# Nanobody variants against a Methylobacillus beta/gamma crystallin

A helical tyrosine, with a phenylalanine and a tryptophan nearby and a pair of arginines one turn along, marked the site on this target, a beta/gamma crystallin from Methylobacillus. The binder was a 116-residue nanobody. All structures and effects on binding described here came from computational prediction, not from laboratory measurement.

Target sequence: MKWFAMALSTWLLVFASVASASPYADKQVFEEDARQGILKEQSSRDHFQFRGLIVTEFDDSLNLCGEMNKSDEPEWTRFIKVFDKGTERFELVWIEPGDAASEVEDFKKDQFGSYWDRRCSSLR

Starting nanobody: QLQLVESGGGLVQAGGSMRLSCAASGTIRDYTMGWHRQAPGKQRELVAKIFDDSIYYDDSVKGRFTISRDNTKNTVYLQMNSLKVEDTAVYYCAAESPFSGELTYWGQGTQVTVSS

Folding the sequences together gives this model.
Amino acid sequence: MKWFAMALSTWLLVFASVASASPYADKQVFEEDARQGILKEQSSRDHFQFRGLIVTEFDDSLNLCGEMNKSDEPEWTRFIKVFDKGTERFELVWIEPGDAASEVEDFKKDQFGSYWDRRCSSLR
Amino acid sequence: QLQLVESGGGLVQAGGSMRLSCAASGTIRDYTMGWHRQAPGKQRELVAKIFDDSIYYDDSVKGRFTISRDNTKNTVYLQMNSLKVEDTAVYYCAAESPFSGELTYWGQGTQVTVSS
């Protein structure tokens, strides 16, 4: 009795690279999912407010840009929430660092500013 | 997965110059690109890093080393001038995502040896 289980048809699945469309055709759905993603990353004890929200598209990403703060605090801080179309995943929210007291902190603040300007700034 | 390959290391006399290159397998624009070094028996230390027009240098190399990048070639450079024996180390290229800080890609390193 010869066992020839040689029906390994190697299905060469030639994955033709089809450019994947974004799962977000509706900017309002994107904004809501992005905001919920930000809130999930924060402490459940904190309340956040958002203002000045815009949705941008830059290269292979969708971005939610704006300002956020904790309730009852006077400071509004810039943020960006990025969705990478290639990976179909959100990045962690990037919140603008506070005022710098060192060259390392200066670098981080400048880094945020440059990235935010590229993806969030129009001449507004 | 971003892959990084360093080149340009070797032997140089003190006071001399050397240029390191780091070629990336993909787009580097949105990474913090950096050079680190590790001397024998010592911890790896940051030498320089760059994101867009923002640059940081360790105090030990300020005025002697220059980091730069070419996004069209996905390449980052380290120009090292006025080399000292204490600059002897393995030099590593690194790419750090700004979003996690924990996701860092490393090259295999290139040896720089500064002889007196």
């Amino acid at each position: 009795m010869k066992w020839f289980a040689m029906a390994l048809s190697t299905w060469l699945l030639v994955f033709a690279s089809v450019a994947s469309a974004s799962p977000y055709a509706d900017k309002q759905v994107f904004e809501e999912d992005a905001r919920q993603g930000i809130l999930k990353e924060q402490s459940s004890r904190d309340h956040f407010q958002f203002r000045g929200l815009i949705v941008t598209e830059f290269d292979d990403s969708l971005n939610l840009c704006g300002e956020m703060n904790k309730s009852d605090e006077p400071e509004w801080t810039r943020f960006i929430k990025v969705f990478d179309k290639g990976t179909e995943r959100f990045e962690l929210v990037w919140i603008e660092p506070g005022d710098a007291a060192s060259e390392v902190e200066d670098f981080k603040k400048d880094q945020f500013g440059s990235y935010w300007d590229r993806r969030c700034s129009s001449l507004r | 997965q971003l892959q990084l390959v360093e080149s340009g290391g070797g032997l140089v006399q003190a006071g001399g110059s050397m240029r390191l290159s780091c070629a990336a397998s993909g787009t580097i624009r949105d990474y913090t690109m950096g050079w680190h070094r590790q001397a024998p028996g010592k911890q790896r230390e940051l030498v320089a890093k760059i994101f867009d027009d923002s640059i940081y240098y360790d105090d030990s190399v300020k005025g002697r080393f220059t980091i730069s990048r070419d996004n069209t070639k996905n390449t980052v450079y380290l120009q090292m001038n006025s080399l000292k024996v204490e600059d002897t180390a393995v030099y590593y290229c690194a790419a750090e995502s700004p979003f996690s800080g924990e996701l860092t890609y490393w090259g295999q390193g290139t040896q720089v040896t500064v002889s007196s």

Residues were numbered sequentially along each chain, not by an antibody scheme. In the starting model, the nanobody's D30, F51 and F99 surrounded that tyrosine, Y115, while its T32 and several CDR2 residues lay against target F107. Each candidate was built on and compared with the reference, meaning the best design up to that point.

## D30I

By the model's reckoning, the D30I variant was a far weaker binder than the reference. In CDR1, D30 had rested on target Y115 and formed salt bridges with target R118 and R119. Isoleucine offered no charge to pair with those arginines, a likely cost, although the candidate could not be placed reliably enough to show its contacts.

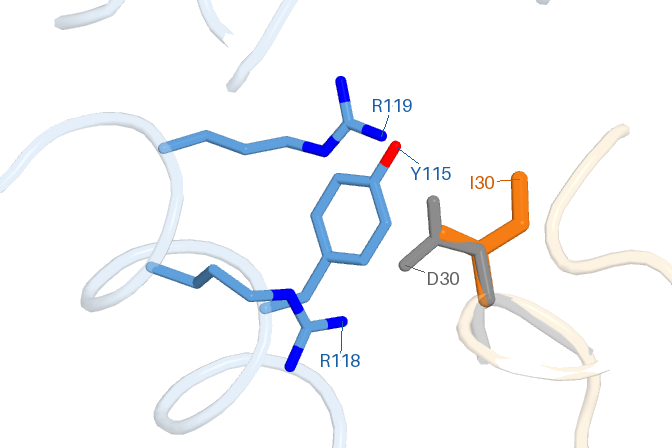
D30I laid onto the earlier pose, with the old side chain in gray, the new one in orange and target Y115, R118 and R119 in blue. Each close-up shows one of several predicted models, with close polar atoms joined by dashes; some don't hold up in repeat predictions, and the text doesn't count them.

## D30W

Carrying D30W, the nanobody was predicted to bind about as well as the reference. The aspartate's salt bridges disappeared and the pose shifted, with the tryptophan lying against target D60, S61, V82, D84, E91 and Y115 and hydrogen bonding to D84. The broad ring may have made up in buried surface what it gave away in charge pairing. The starting design remained the reference.

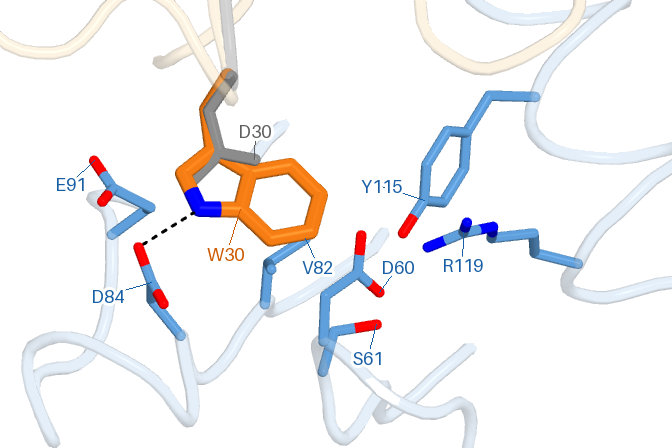
D30W, with the old binder laid onto the new pose, among target D60, S61, V82, D84, E91, Y115 and R119.

## S54F and I55T

In the prediction, S54F and I55T together made the nanobody stickier toward the target. In CDR2, serine 54 had touched only target F107, whereas phenylalanine also reached D110 and S114, the latter no longer packing against nanobody D52. Position 55 merely grazed F107 before and after. Wider coverage of the helix was a plausible explanation, but neither mutation could be credited separately. Both entered the reference.

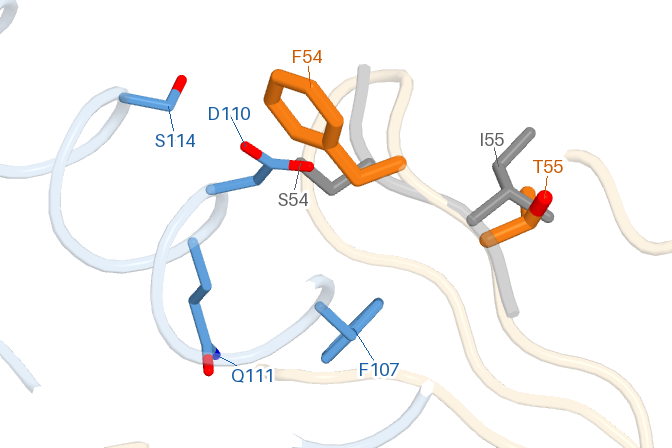
S54F and I55T beside target F107, D110, Q111 and S114.

## D30S

With D30S, computed binding was severely impaired relative to the reference. No dependable pose emerged to replace the aspartate's contacts with target Y115, R118 and R119. Being small and polar was apparently not enough: serine, like isoleucine, supplied neither the charge of aspartate nor the broad surface of tryptophan.

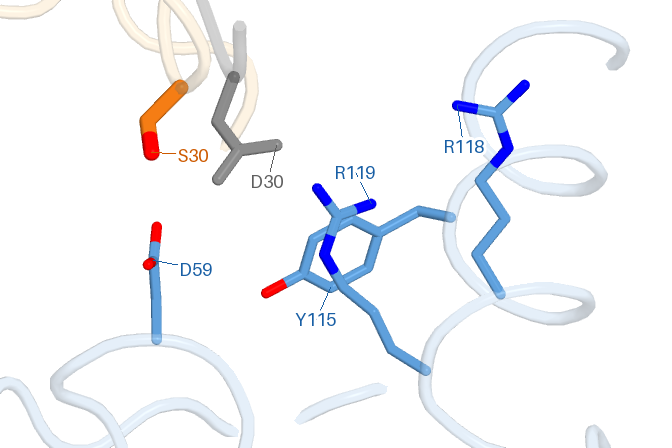
D30S near target D59, Y115, R118 and R119.

## T32D

The model judged the T32D variant a much weaker binder than the reference. This CDR1 threonine had leaned on target F107 and hydrogen bonded to target Q111. The candidate had no trustworthy placement, but aspartate would have removed a methyl group and brought a charge beside an aromatic face, where shedding water was probably costly.

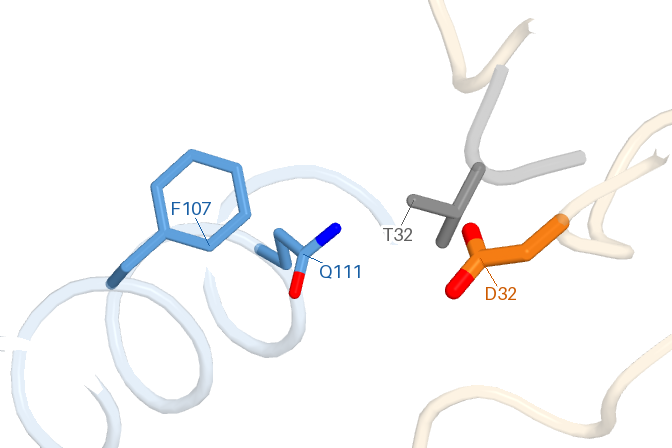
T32D beside target F107 and Q111.

## F99H and E102F

Carrying F99H and E102F in CDR3, the nanobody was expected to bind far worse than the reference. F99 had nestled among target V82, E91, W94 and Y115, while E102 had sat near the like charge of E91. Any relief of that repulsion was evidently outweighed, and the model found no convincing pose. A more polar ring at 99 may have been responsible, but the paired mutations left this unresolved.

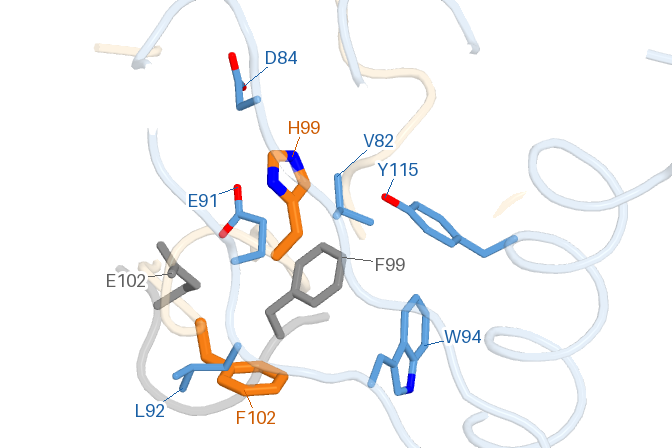
F99H and E102F laid onto the earlier pose, with target V82, D84, E91, L92, W94 and Y115.

## R29E

As modelled, R29E left the nanobody less sticky toward the target. The CDR1 arginine had touched target F58 and R118 and formed a salt bridge with target D59, despite lying near the positive R118 and R119. Glutamate paired with R118 but gave up F58 and D59, and nanobody D30 now lay near the negative target D60. The lost contacts seemed to be worth more than the repulsion removed.

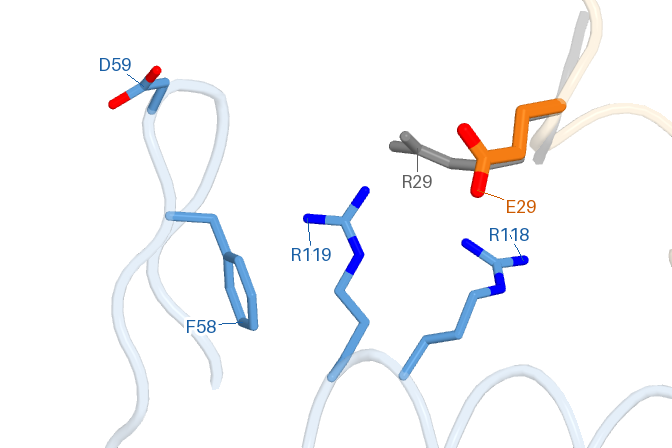
R29E among target F58, D59, R118 and R119.

## F51L

With F51L, predicted binding fell far below that of the reference. The CDR2 phenylalanine had spanned target F107, Q111 and Y115; leucine kept Q111 and Y115 and added S114, but lost F107. Nanobody T32 and P98 gained contacts with Y115, while R29 let go of target F58 and D59. The smaller side chain probably filled the ring's space poorly, forcing its neighbors to adjust.

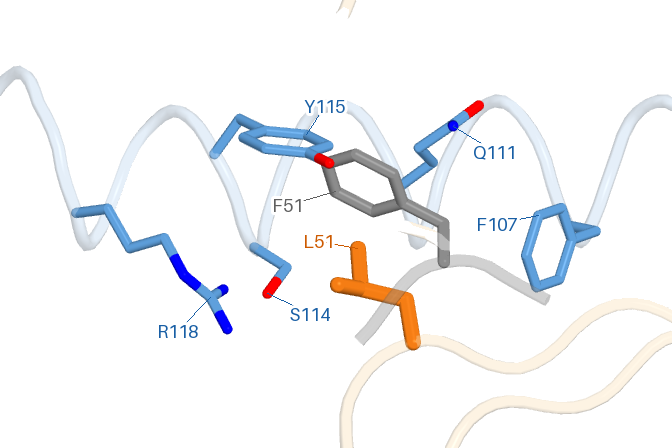
F51L with target F107, Q111, S114, Y115 and R118.

## F54V

By the model's estimate, the F54V variant was a stronger binder than the reference. Valine retained target F107 and D110 and released S114. Elsewhere, nanobody F51 traded target F107 for W94, and R29 left target F58 and D59 for a salt bridge with D60, which also lay near nanobody D30. A compact nonpolar group may have let the loops settle more comfortably. V54 was carried forward with T55.

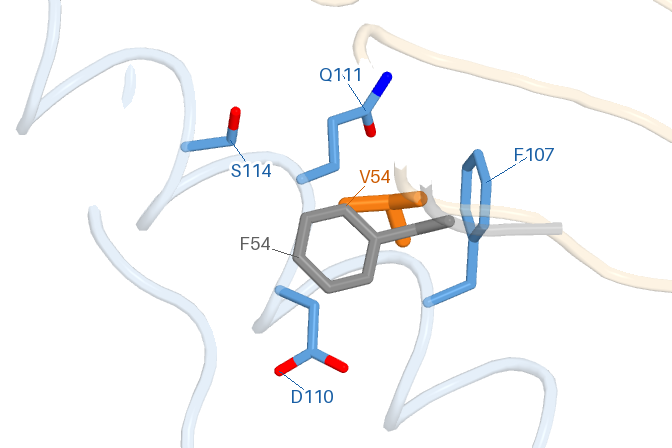
F54V beside target F107, D110, Q111 and S114.

## D52W and F99T

Carrying D52W and F99T, the nanobody bound far worse than the reference in the prediction. In CDR2, D52 had hydrogen bonded to target S114 and formed a salt bridge with R118, while F99 had occupied the patch around target W94 and Y115. The candidate lacked both that charge and that ring and could not be positioned with confidence. Either loss, or the tryptophan's bulk, could have been the cause.

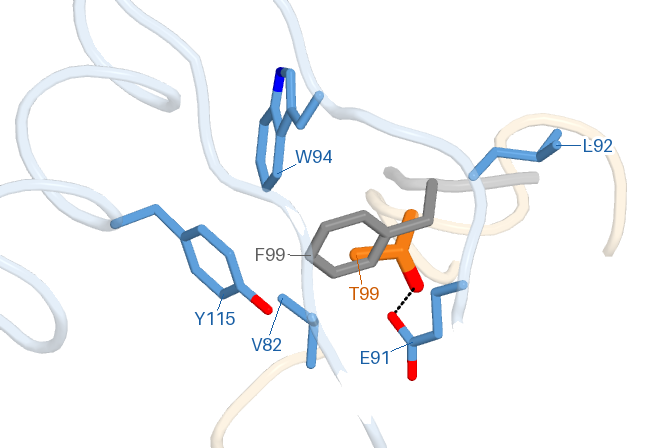
F99T among target V82, E91, L92, W94 and Y115.

## F99Y

In the model, F99Y made the nanobody much less sticky toward the target. Tyrosine kept the contacts with target V82, E91, W94 and Y115 and added a hydrogen bond to Y115, while nanobody R29 switched from target D60 to D59. These contacts did not explain so large a drop. One possibility was that burying the hydroxyl cost more than its hydrogen bond repaid.

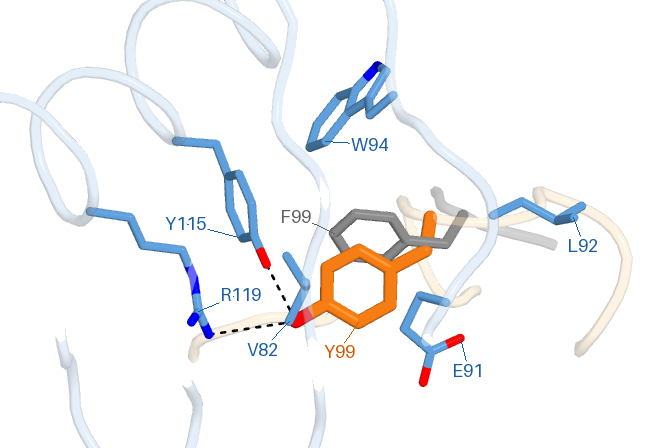
F99Y among target V82, E91, L92, W94, Y115 and R119.

## V54N and F99I

With V54N and F99I, computed binding was impaired relative to the reference. Asparagine stayed against target F107 and D110 and hydrogen bonded to S114 and the D110 backbone. Isoleucine held target E91 and W94 and gained L92, but lost V82 and Y115; nanobody F51 also lost W94. Poorer packing may have outweighed the new hydrogen bonds, though the mutations' effects could not be separated.

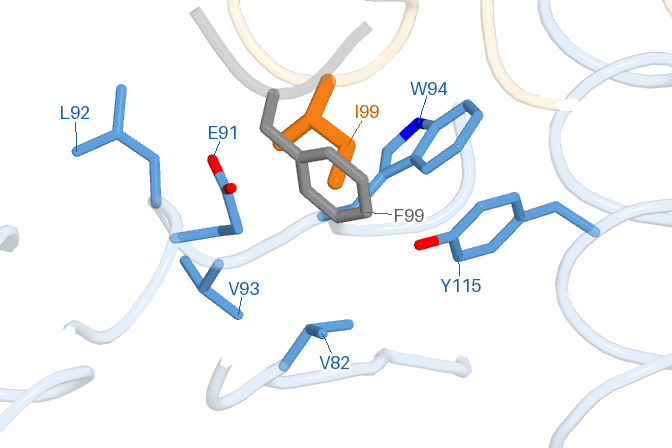
F99I among target V82, E91, L92, V93, W94 and Y115.

## F51L on the V54 background

The model rated F51L, this time alongside V54, a far weaker binder than the reference. Here F51 had contacted target W94, Q111 and Y115, and the leucine candidate gave no reliable pose. The same result on both backgrounds suggested that this position needed the size and flat shape of a ring as well as hydrophobicity.

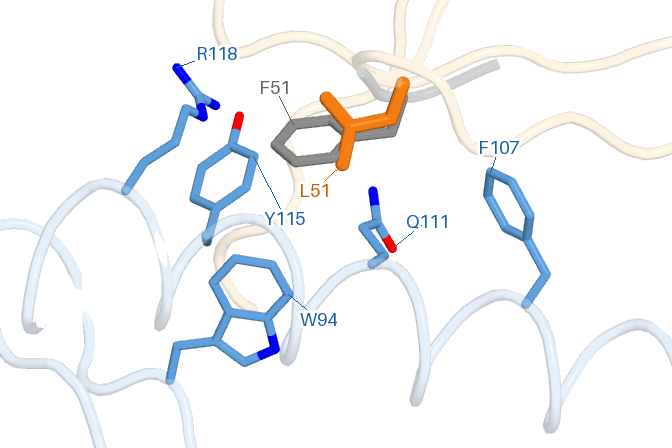
F51L with target W94, F107, Q111, Y115 and R118.

## S100N

Carrying S100N, the nanobody was predicted to bind better than the reference. The CDR3 serine had made no lasting contact with the target, whereas the longer asparagine reached target L92, with no other contacts changing. It probably extended the edge of the interface without disturbing neighboring F99. N100 joined the reference.

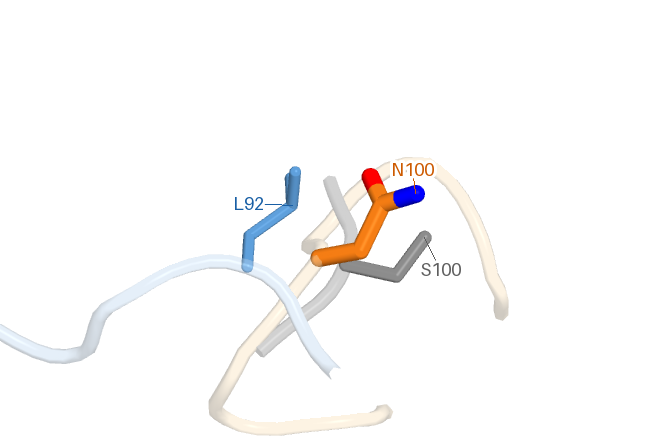
S100N beside target L92.

## T32D and V54S

As computed, T32D and V54S together rendered the nanobody far less sticky toward the target. Both original residues had touched target F107, with T32 also bonding to Q111 and V54 meeting D110. No credible pose remained. The earlier result for T32D alone suggested that the aspartate could have sufficed to cause this loss.

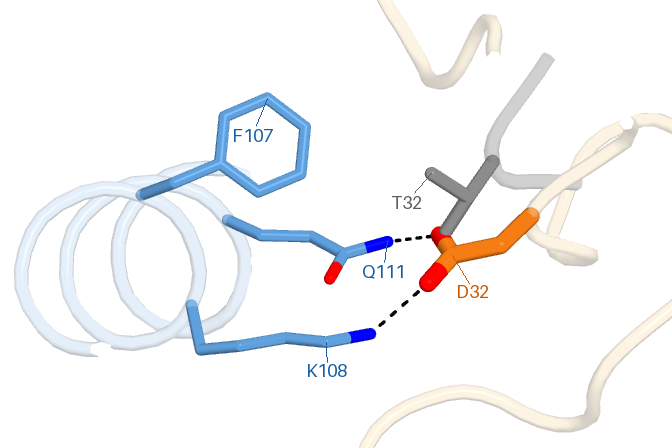
T32D near target F107, K108 and Q111.

## V54R

With V54R, expected binding was greatly impaired relative to the reference. Valine had fitted against target F107 and D110. Arginine might in principle have paired with D110, but the model could not settle on a complex. Its long, charged side chain may have been hard to accommodate so close to the helix.

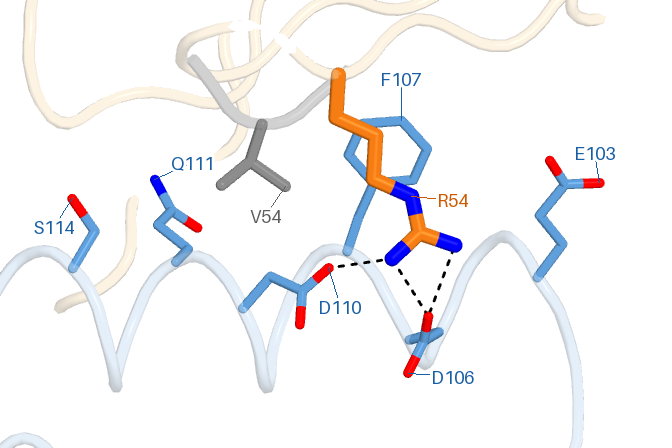
V54R with target E103, D106, F107, D110, Q111 and S114.

## P98W

By the model's reckoning, the P98W variant was a much weaker binder than the reference. Tryptophan contacted target W94 as proline had, gaining no new partner, while nanobody D30 lost target Y115 and R29 moved from target D60 to D59. Proline's rigidity may have held CDR3 in shape, or the larger ring may have pushed the other loops out of place.

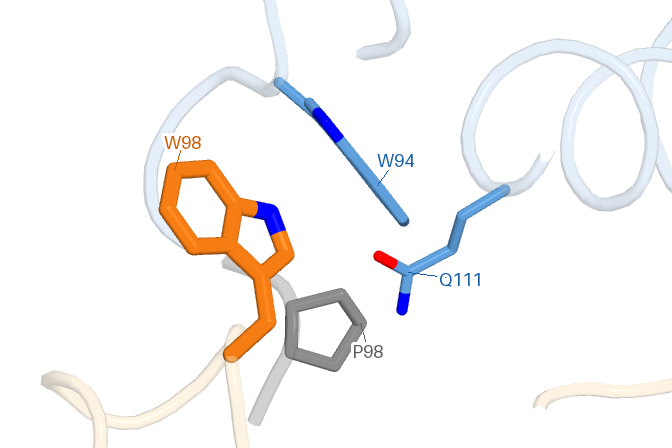
P98W beside target W94 and Q111.

## V54S

Carrying V54S alone, the nanobody was predicted to bind worse than the reference. Serine kept target F107 but lost D110, and nanobody F51 moved from target W94 back to F107. Because T55 stayed in place, this comparison supported a contribution from valine itself, plausibly through fuller packing on the helix. V54 was retained.

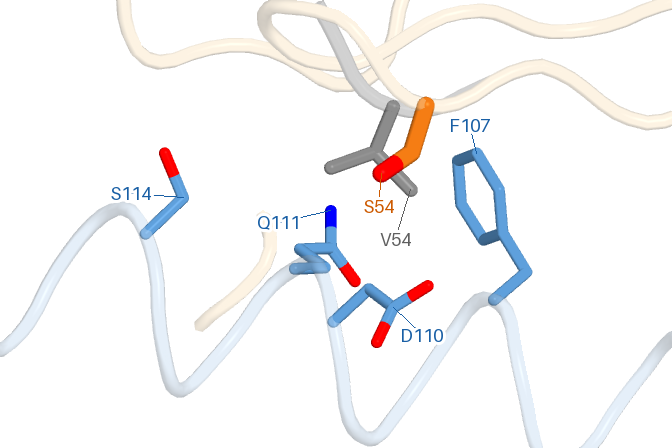
V54S beside target F107, D110, Q111 and S114.

## The design with S54V, I55T and S100N

The best design overall was the S100N candidate, which differed from the start by S54V, I55T and S100N. It was predicted to bind far better than the starting nanobody, and its interface was modelled with confidence.

Final nanobody: QLQLVESGGGLVQAGGSMRLSCAASGTIRDYTMGWHRQAPGKQRELVAKIFDDVTYYDDSVKGRFTISRDNTKNTVYLQMNSLKVEDTAVYYCAAESPFNGELTYWGQGTQVTVSS

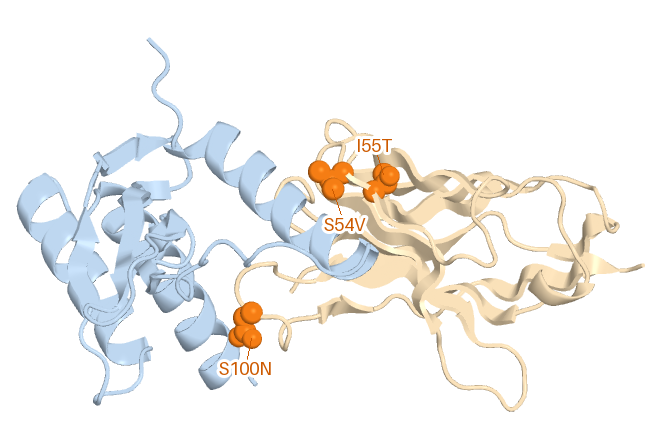
The whole final complex, with the target in pale blue, the binder in pale orange and the side chains that differ from the start as orange spheres.

## What the predictions favored

The predictions favored phenylalanine at nanobody positions 51 and 99, against target W94 and Y115, with proline at 98. Around that core, they preferred threonine at 32 for target F107 and Q111, and arginine at 29 within reach of target D59 or D60. Aspartate at 30 suited target R118 and R119, and only tryptophan, in a shifted pose, matched it among the replacements tried. Nanobody D52 also paired with R118, although it was never mutated alone.

The predicted gains came with a compact nonpolar valine at 54, against target F107 and D110, and an asparagine at 100 reaching target L92. The separate value of T55 remained unknown.

The changes to avoid, according to the model, were isoleucine or serine at 30, an acidic residue at 29 or 32, leucine at 51, arginine or serine at 54, tryptophan at 98 and even an added hydroxyl at 99. A new hydrogen bond or salt bridge did not by itself improve predicted binding; the favored designs kept the aromatic core and its charged partners while refining the packing at the edges.